# Reading a minibinder's interface with PdeM

The starting design is a helical, 92-residue minibinder that rests several helices against its target, the ligase-associated DNA damage response endonuclease PdeM from Aestuariivirga. All structures and outcomes here are computed predictions, untested by experiment.

Target sequence: MPKAHTIALGGLSLMPDLSGVLHVPELETLIISDLHLEQGTSLARRGIRVPPFDTAMTLTLLEGVVKRFKPQRLVFLGDSFHDGDGENRLEDELLVRLSTLTGAHDTFWICGNHDPLPPQKLPGHAADHIILGPLMLRHEPGRLGDGELEICGHLHPGCGVSHRGRRVYGKCFIADGRRLIMPAFGAYTGALPVHSKPYAGLFNHDETSVWMLGREQIYKFPFSRTG

Starting design: MTPKDKFFEALKEGAKIAKEKDPEFVEQNRGNFDRLDEILEKFLEGGSASALTLDELEFAYGFAVNILVESEYVFDFFKKNHGNALYDFFKD

Predicted complex (target, then binder):
């Protein structure tokens, strides 16, 4: 039987899900990072034909996890749209679906690098960050003072491990005792390896683990096994 | 040649262009390019995208979108020569 994973941070049990969301049962909260809705239509505006269903696939996955967890609160950690015009490019049917989903919950939209403006058409509250219990939720990793704890996105973590002479790569959560960075949500997303330059100085490697999203389960590794 | 085969031929050349023209982007994405190289090697050895697992197909498509967003040289190559490659990927 697959074993549930928990990540302890600030006295809370954070539950990474195979979908890439982070469930905080004690606070009835589901956290989602880097949706990048309408990424395909940004390429289409520039002249490369893309399939019309990349946003619809991501939204179907999101609806499924929300139905499974039934949270009271949704927190989007930023870059929910690929660019600042992405909300305006949503087809009416998709806008209705997303509005229904977000309107049924206490929804927070944290501003991101690619989409710095709050949604204009969608329900929810925009913020640069929120405080949830002992945790700071924000888009990018920040400087942490004494006792400060954070959950963030932006970097789209991925990791590789060697198994039977073959490297296996996947999206991952990465955390030490103070910081957790979430993977990008959705199908067909890329990932930035956790050994890459943007991660320099963010984690105490001796205390750092990754939770790699496999096909059917999550695999936990110490950071030293990655790379 | 299937639509997926055409996609992987285009992506092979796109990856080469990125390595030649956008070395900083490639270095910042070293792990993803290493995995893409492994997938492209399997594609070439097998002679078809049918040699690839669903996980490999999903990764390659997603990373190709990222490359196209981040590299103007690869974007220009695809726009000129392979403007339908992403759209056609999902056709039988």

The binder's helix 2 lies along the target's loop around Ala191. Helix 3 runs from the target's Arg215, past Tyr188, to Leu43, while helices 4 and 5 and the tail follow the target from Leu43 to Phe53. Each round edits the parent sequence, meaning the best design so far, and only a superior variant replaces it.

## Around the target's Arg46 and Arg49

What does N84D do in helix 5? The variant is level with the parent sequence by the score, so the edit is dropped. A hydrogen bond to the target's Arg49 becomes a salt bridge, perhaps gaining little because water competes for both charges.

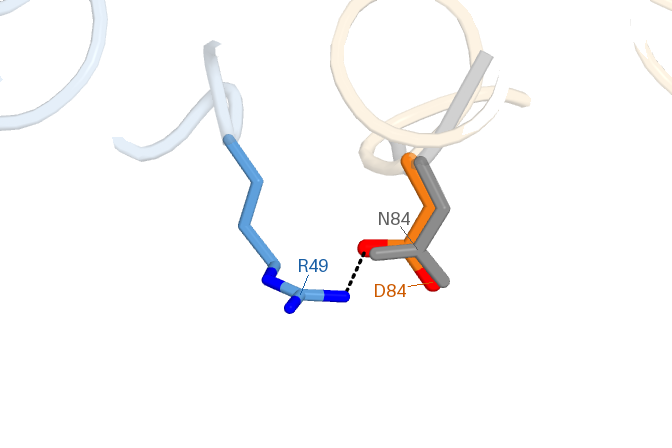
N84D beside the target's Arg49, with the old side chain gray, the new one orange and target residues blue. The close-ups each come from a single predicted structure, whose polar contacts are dashed; a bond that most other predictions lack is treated as absent in the text.

How does helix 4 take F75W with F78L? By the score, the pair is far inferior. The binder's Phe75 had nestled against the target's Leu43, Arg46 and Ile48, with Phe78 grazing that isoleucine. The variant cannot be placed reliably; tryptophan may be too bulky, but either edit could be responsible.

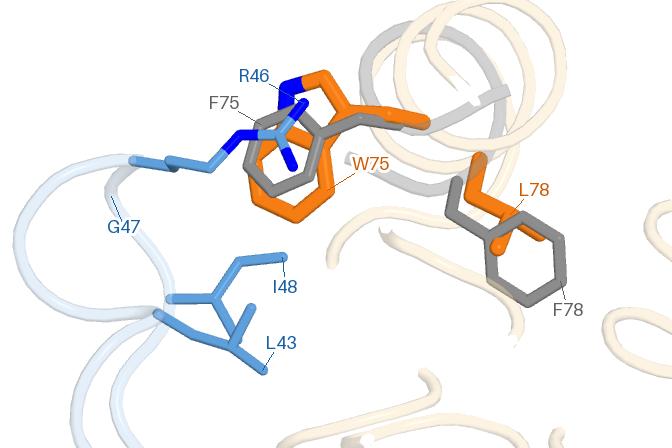
F75W and F78L near the target's Leu43, Arg46 and Ile48.

And F75L alone? It roughly ties by the score, and the parent sequence stays. Leucine still reaches the target's Arg46 and Ile48 but loses Leu43, while contacts elsewhere shift. A smaller hydrophobic side chain seems tolerable here.

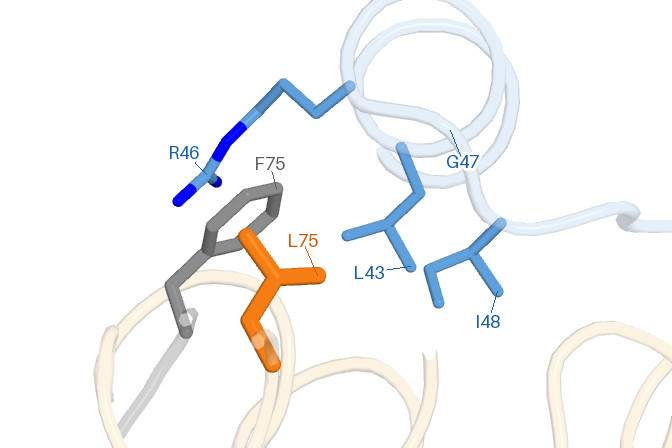
F75L near the target's Leu43, Arg46 and Ile48.

What follows from combining E58K and G83L? The result is inferior by the score, with its placement uncertain. The binder's Glu58 had paired with the target's Arg215, which lysine could repel. Its Gly83 had bonded backbone to backbone with the target's Arg49, in a loop that may need glycine's flexibility.

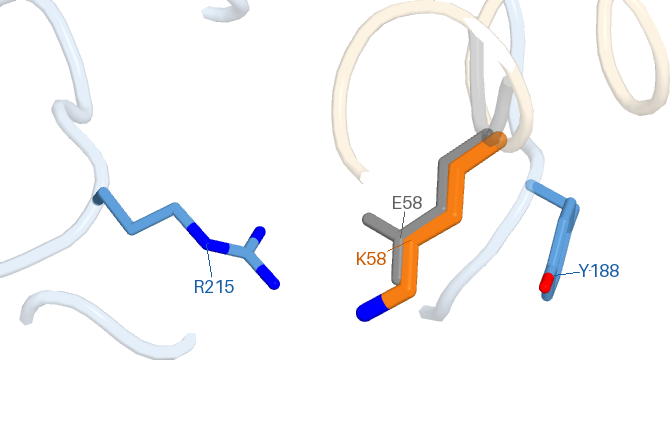
E58K laid onto the earlier pose, with the target's Tyr188 and Arg215.

What about F75D with L86I? This variant is far inferior by the score and has no dependable docking position. Aspartate plausibly suits the target's greasy Leu43 and Ile48 poorly. The binder's Leu86 made only glancing contacts, though a branched isoleucine could disturb helix 5.

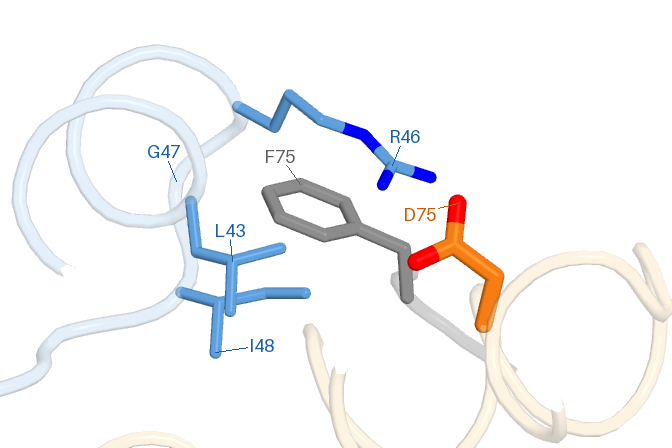
F75D near the target's Leu43, Arg46 and Ile48.

## The flanks at the target's Pro193 and Arg46

How do G31N and N32D fare in helix 2? Together they are inferior by the score. The binder's Asn31 settles against the target's Pro193, but Asp32 loses the hydrogen bond to the target's Ala191 backbone. Unlike asparagine, aspartate has no side-chain hydrogen to donate, which may explain the loss.

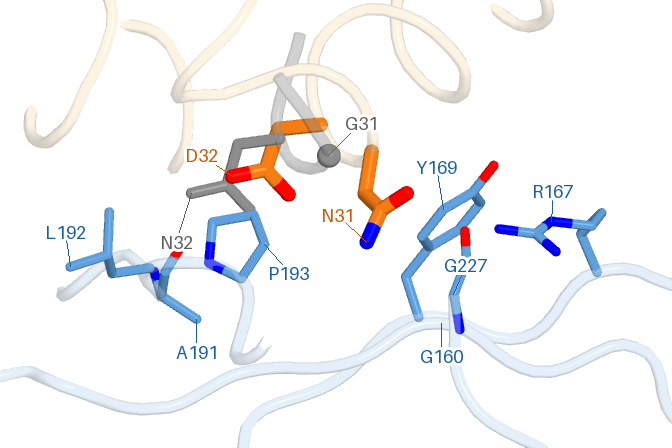
G31N and N32D near the target's Tyr169, Ala191 and Pro193.

What happens with two new aromatics, L54F and K79Y? The design is far inferior by the score, and its arrangement is unresolved. The binder's Leu54 had leaned on the target's Arg215, and Lys79 had hydrogen-bonded to the target's Arg46 backbone. Either ring might crowd its site.

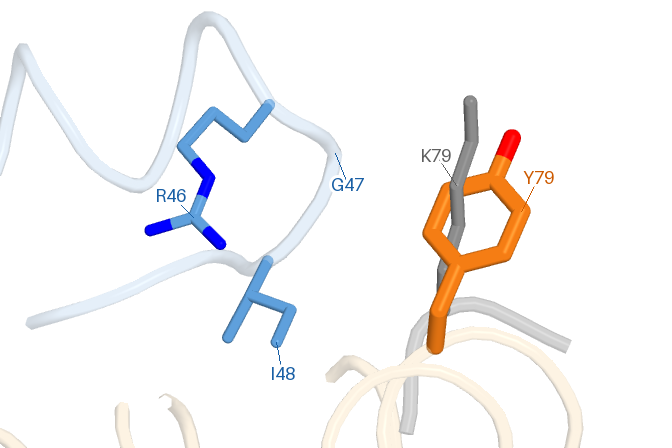
K79Y beside the target's Arg46, Gly47 and Ile48.

Does E27Y make a difference? It is superior by the score and enters the parent sequence. The binder's Glu27 had no lasting contact, whereas tyrosine lies against the target's Pro193, a pairing that aromatic rings often favor. Helix 2 also gains hydrogen bonds to the target's backbone at Thr189 and Ala191, apparently outweighing some lost helix 3 contacts.

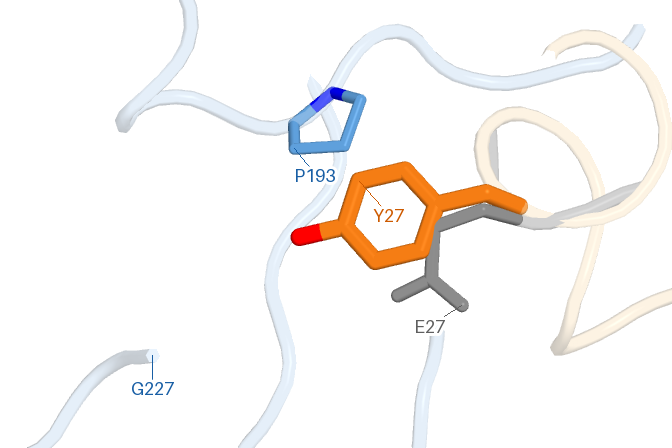
E27Y near the target's Pro193, with the old binder laid onto the new pose.

What does K79W do by itself? It proves far inferior by the score, leaving no trustworthy placement. In this parent sequence, Lys79 bonds to the target's Arg46 backbone and lies along Ile48. A rigid indole probably cannot mimic that slender chain and polar tip.

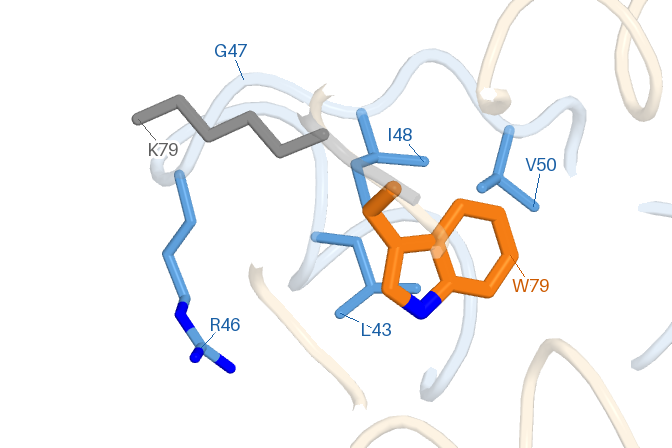
K79W laid onto the earlier pose, with the target's Arg46 and Ile48.

## The patch around the target's Phe53

Where do R35Y and Y61E lead? The pair is inferior by the score. Replacing the binder's Arg35 removes a like charge near the target's Arg215, but the tyrosine finds no steady partner. The binder's Glu61 still meets the target's Phe53, though charge there is probably costly, and Glu58 loses its contacts with the target's Phe53 and Met57.

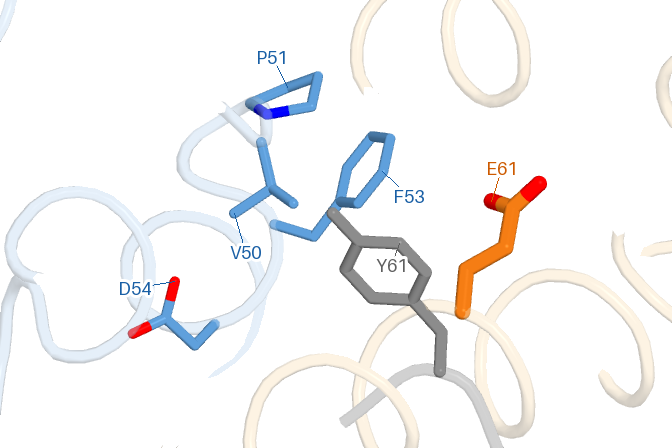
Y61E among the target's Val50, Pro51, Phe53 and Asp54.

What if E58H accompanies N84D? This combination is superior by the score, and both edits carry forward. Histidine keeps glutamate's contacts with the target's Phe53 and Met57, plausibly suiting them better as a mostly neutral ring. The binder's Asp84 turns a faint contact with the target's Arg49 into a salt bridge. N84D made little difference on an earlier parent sequence, but neither edit is isolated on this one.

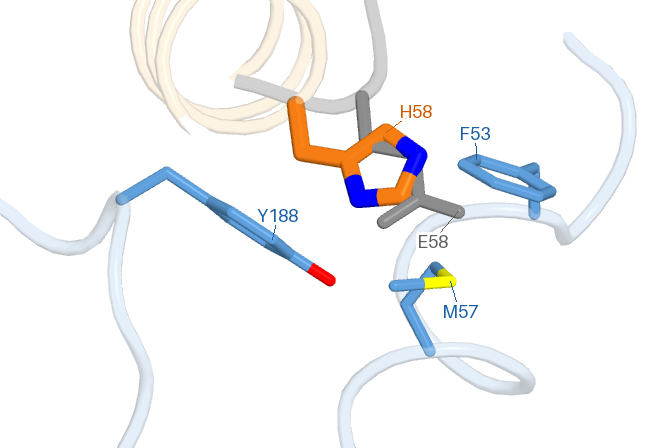
E58H beside the target's Phe53, Met57 and Tyr188.

How about F33L with Y61F? By the score this round is far superior, and both edits are kept. The binder's Phe61 reaches the target's Val50 and Pro51 as well as Phe53, suggesting that shedding the hydroxyl suits this nonpolar patch. Binder position 33 makes no steady contact before or after, but could contribute through the fold.

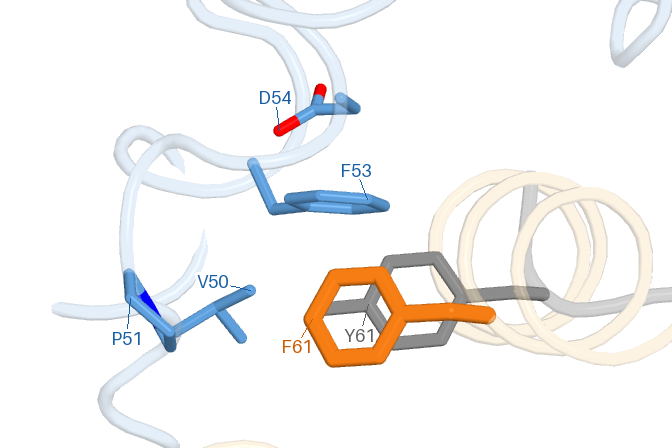
Y61F among the target's Val50, Pro51, Phe53 and Asp54.

## Along the target's Gln39 and Leu43

What does L68P do to helix 3? The variant is far inferior by the score and cannot be positioned with confidence. The binder's Leu68 had fitted against the target's Leu43 and Ile48. Proline lacks both that reach and a backbone amide hydrogen, so it probably distorts the helix.

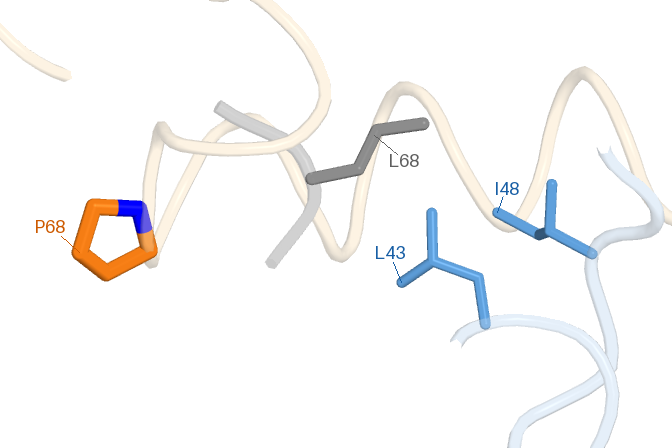
L68P laid onto the earlier pose, with the target's Leu43 and Ile48.

How do Y27P and V65I turn out? They are far inferior by the score. The binder's Pro27 gives up the target's Pro193, and helix 2 rearranges its hydrogen bonds. Its Ile65 keeps the target's Gln39 and trades Gly40 for Leu43 and Tyr188. The proline is a likely culprit, though it is not tested separately.

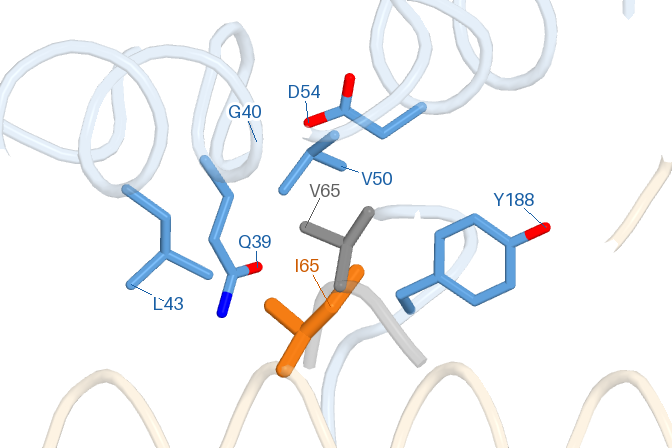
V65I near the target's Gln39, Gly40, Leu43 and Tyr188.

What comes of V65F with F75L? The outcome is far inferior by the score. The binder's Phe65 spreads onto the target's Leu43, Val50 and Asp54, yet His58 loses the target's Phe53 and Met57, and Phe61 loses the target's Val50. Since F75L was tolerated earlier, the large ring may be displacing its neighbors.

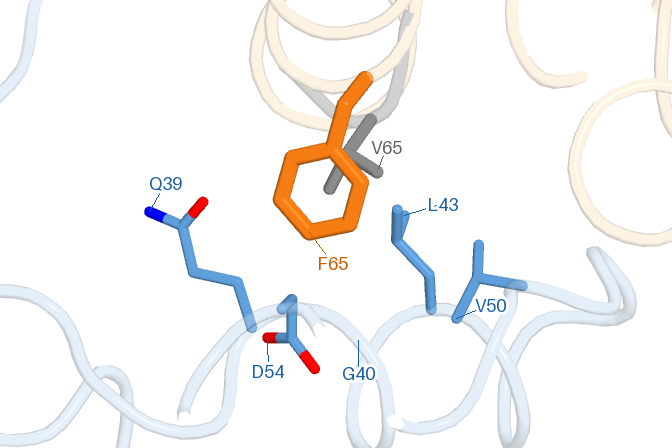
V65F near the target's Gln39, Leu43, Val50 and Asp54.

And Q28E with V65P? This pair is far inferior by the score, with no reliable model of the complex. The binder's Gln28 had touched the target's Leu192 and bonded to Ala191 through its backbone, as glutamate also could. Proline within helix 3, facing the target's Gln39 and Gly40, seems the likelier problem.

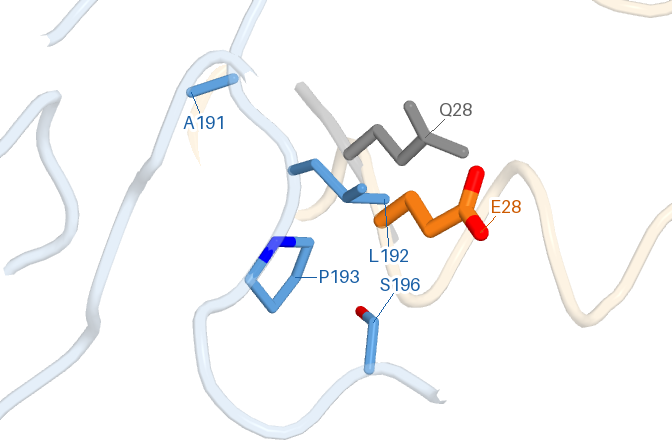
Q28E near the target's Ala191, Leu192 and Ser196.

## The interface as a whole

The best design carries E27Y, F33L, E58H, Y61F and N84D. It is far superior to the start by the score, with a confidently predicted interface.

Final design: MTPKDKFFEALKEGAKIAKEKDPEFVYQNRGNLDRLDEILEKFLEGGSASALTLDELHFAFGFAVNILVESEYVFDFFKKNHGDALYDFFKD

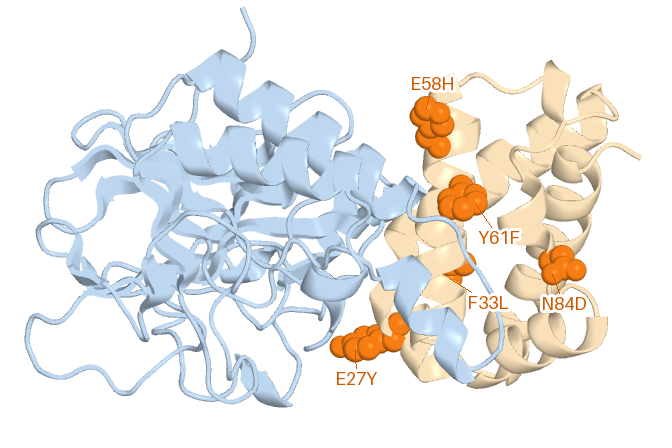
The final complex, with the target pale blue, the binder pale orange and side chains that differ from the start as orange spheres.

The predictions favor uncharged rings over the target's Val50, Pro51, Phe53 and Met57, supplied by the binder's His58, Phe61 and Phe90. They favor a compact valine at binder position 65, and hydrophobic side chains at 68 and 75 against the target's Leu43 and Ile48. On the flanks, they favor an aromatic at binder position 27 for the target's Pro193, with the binder's Asn32 and Lys79 donating hydrogen bonds to the target's backbone.

They argue against proline in the contacting helices, large aromatics at binder positions 65 and 79, and acids at 32, 61 and 75, although most of these warnings come from paired edits.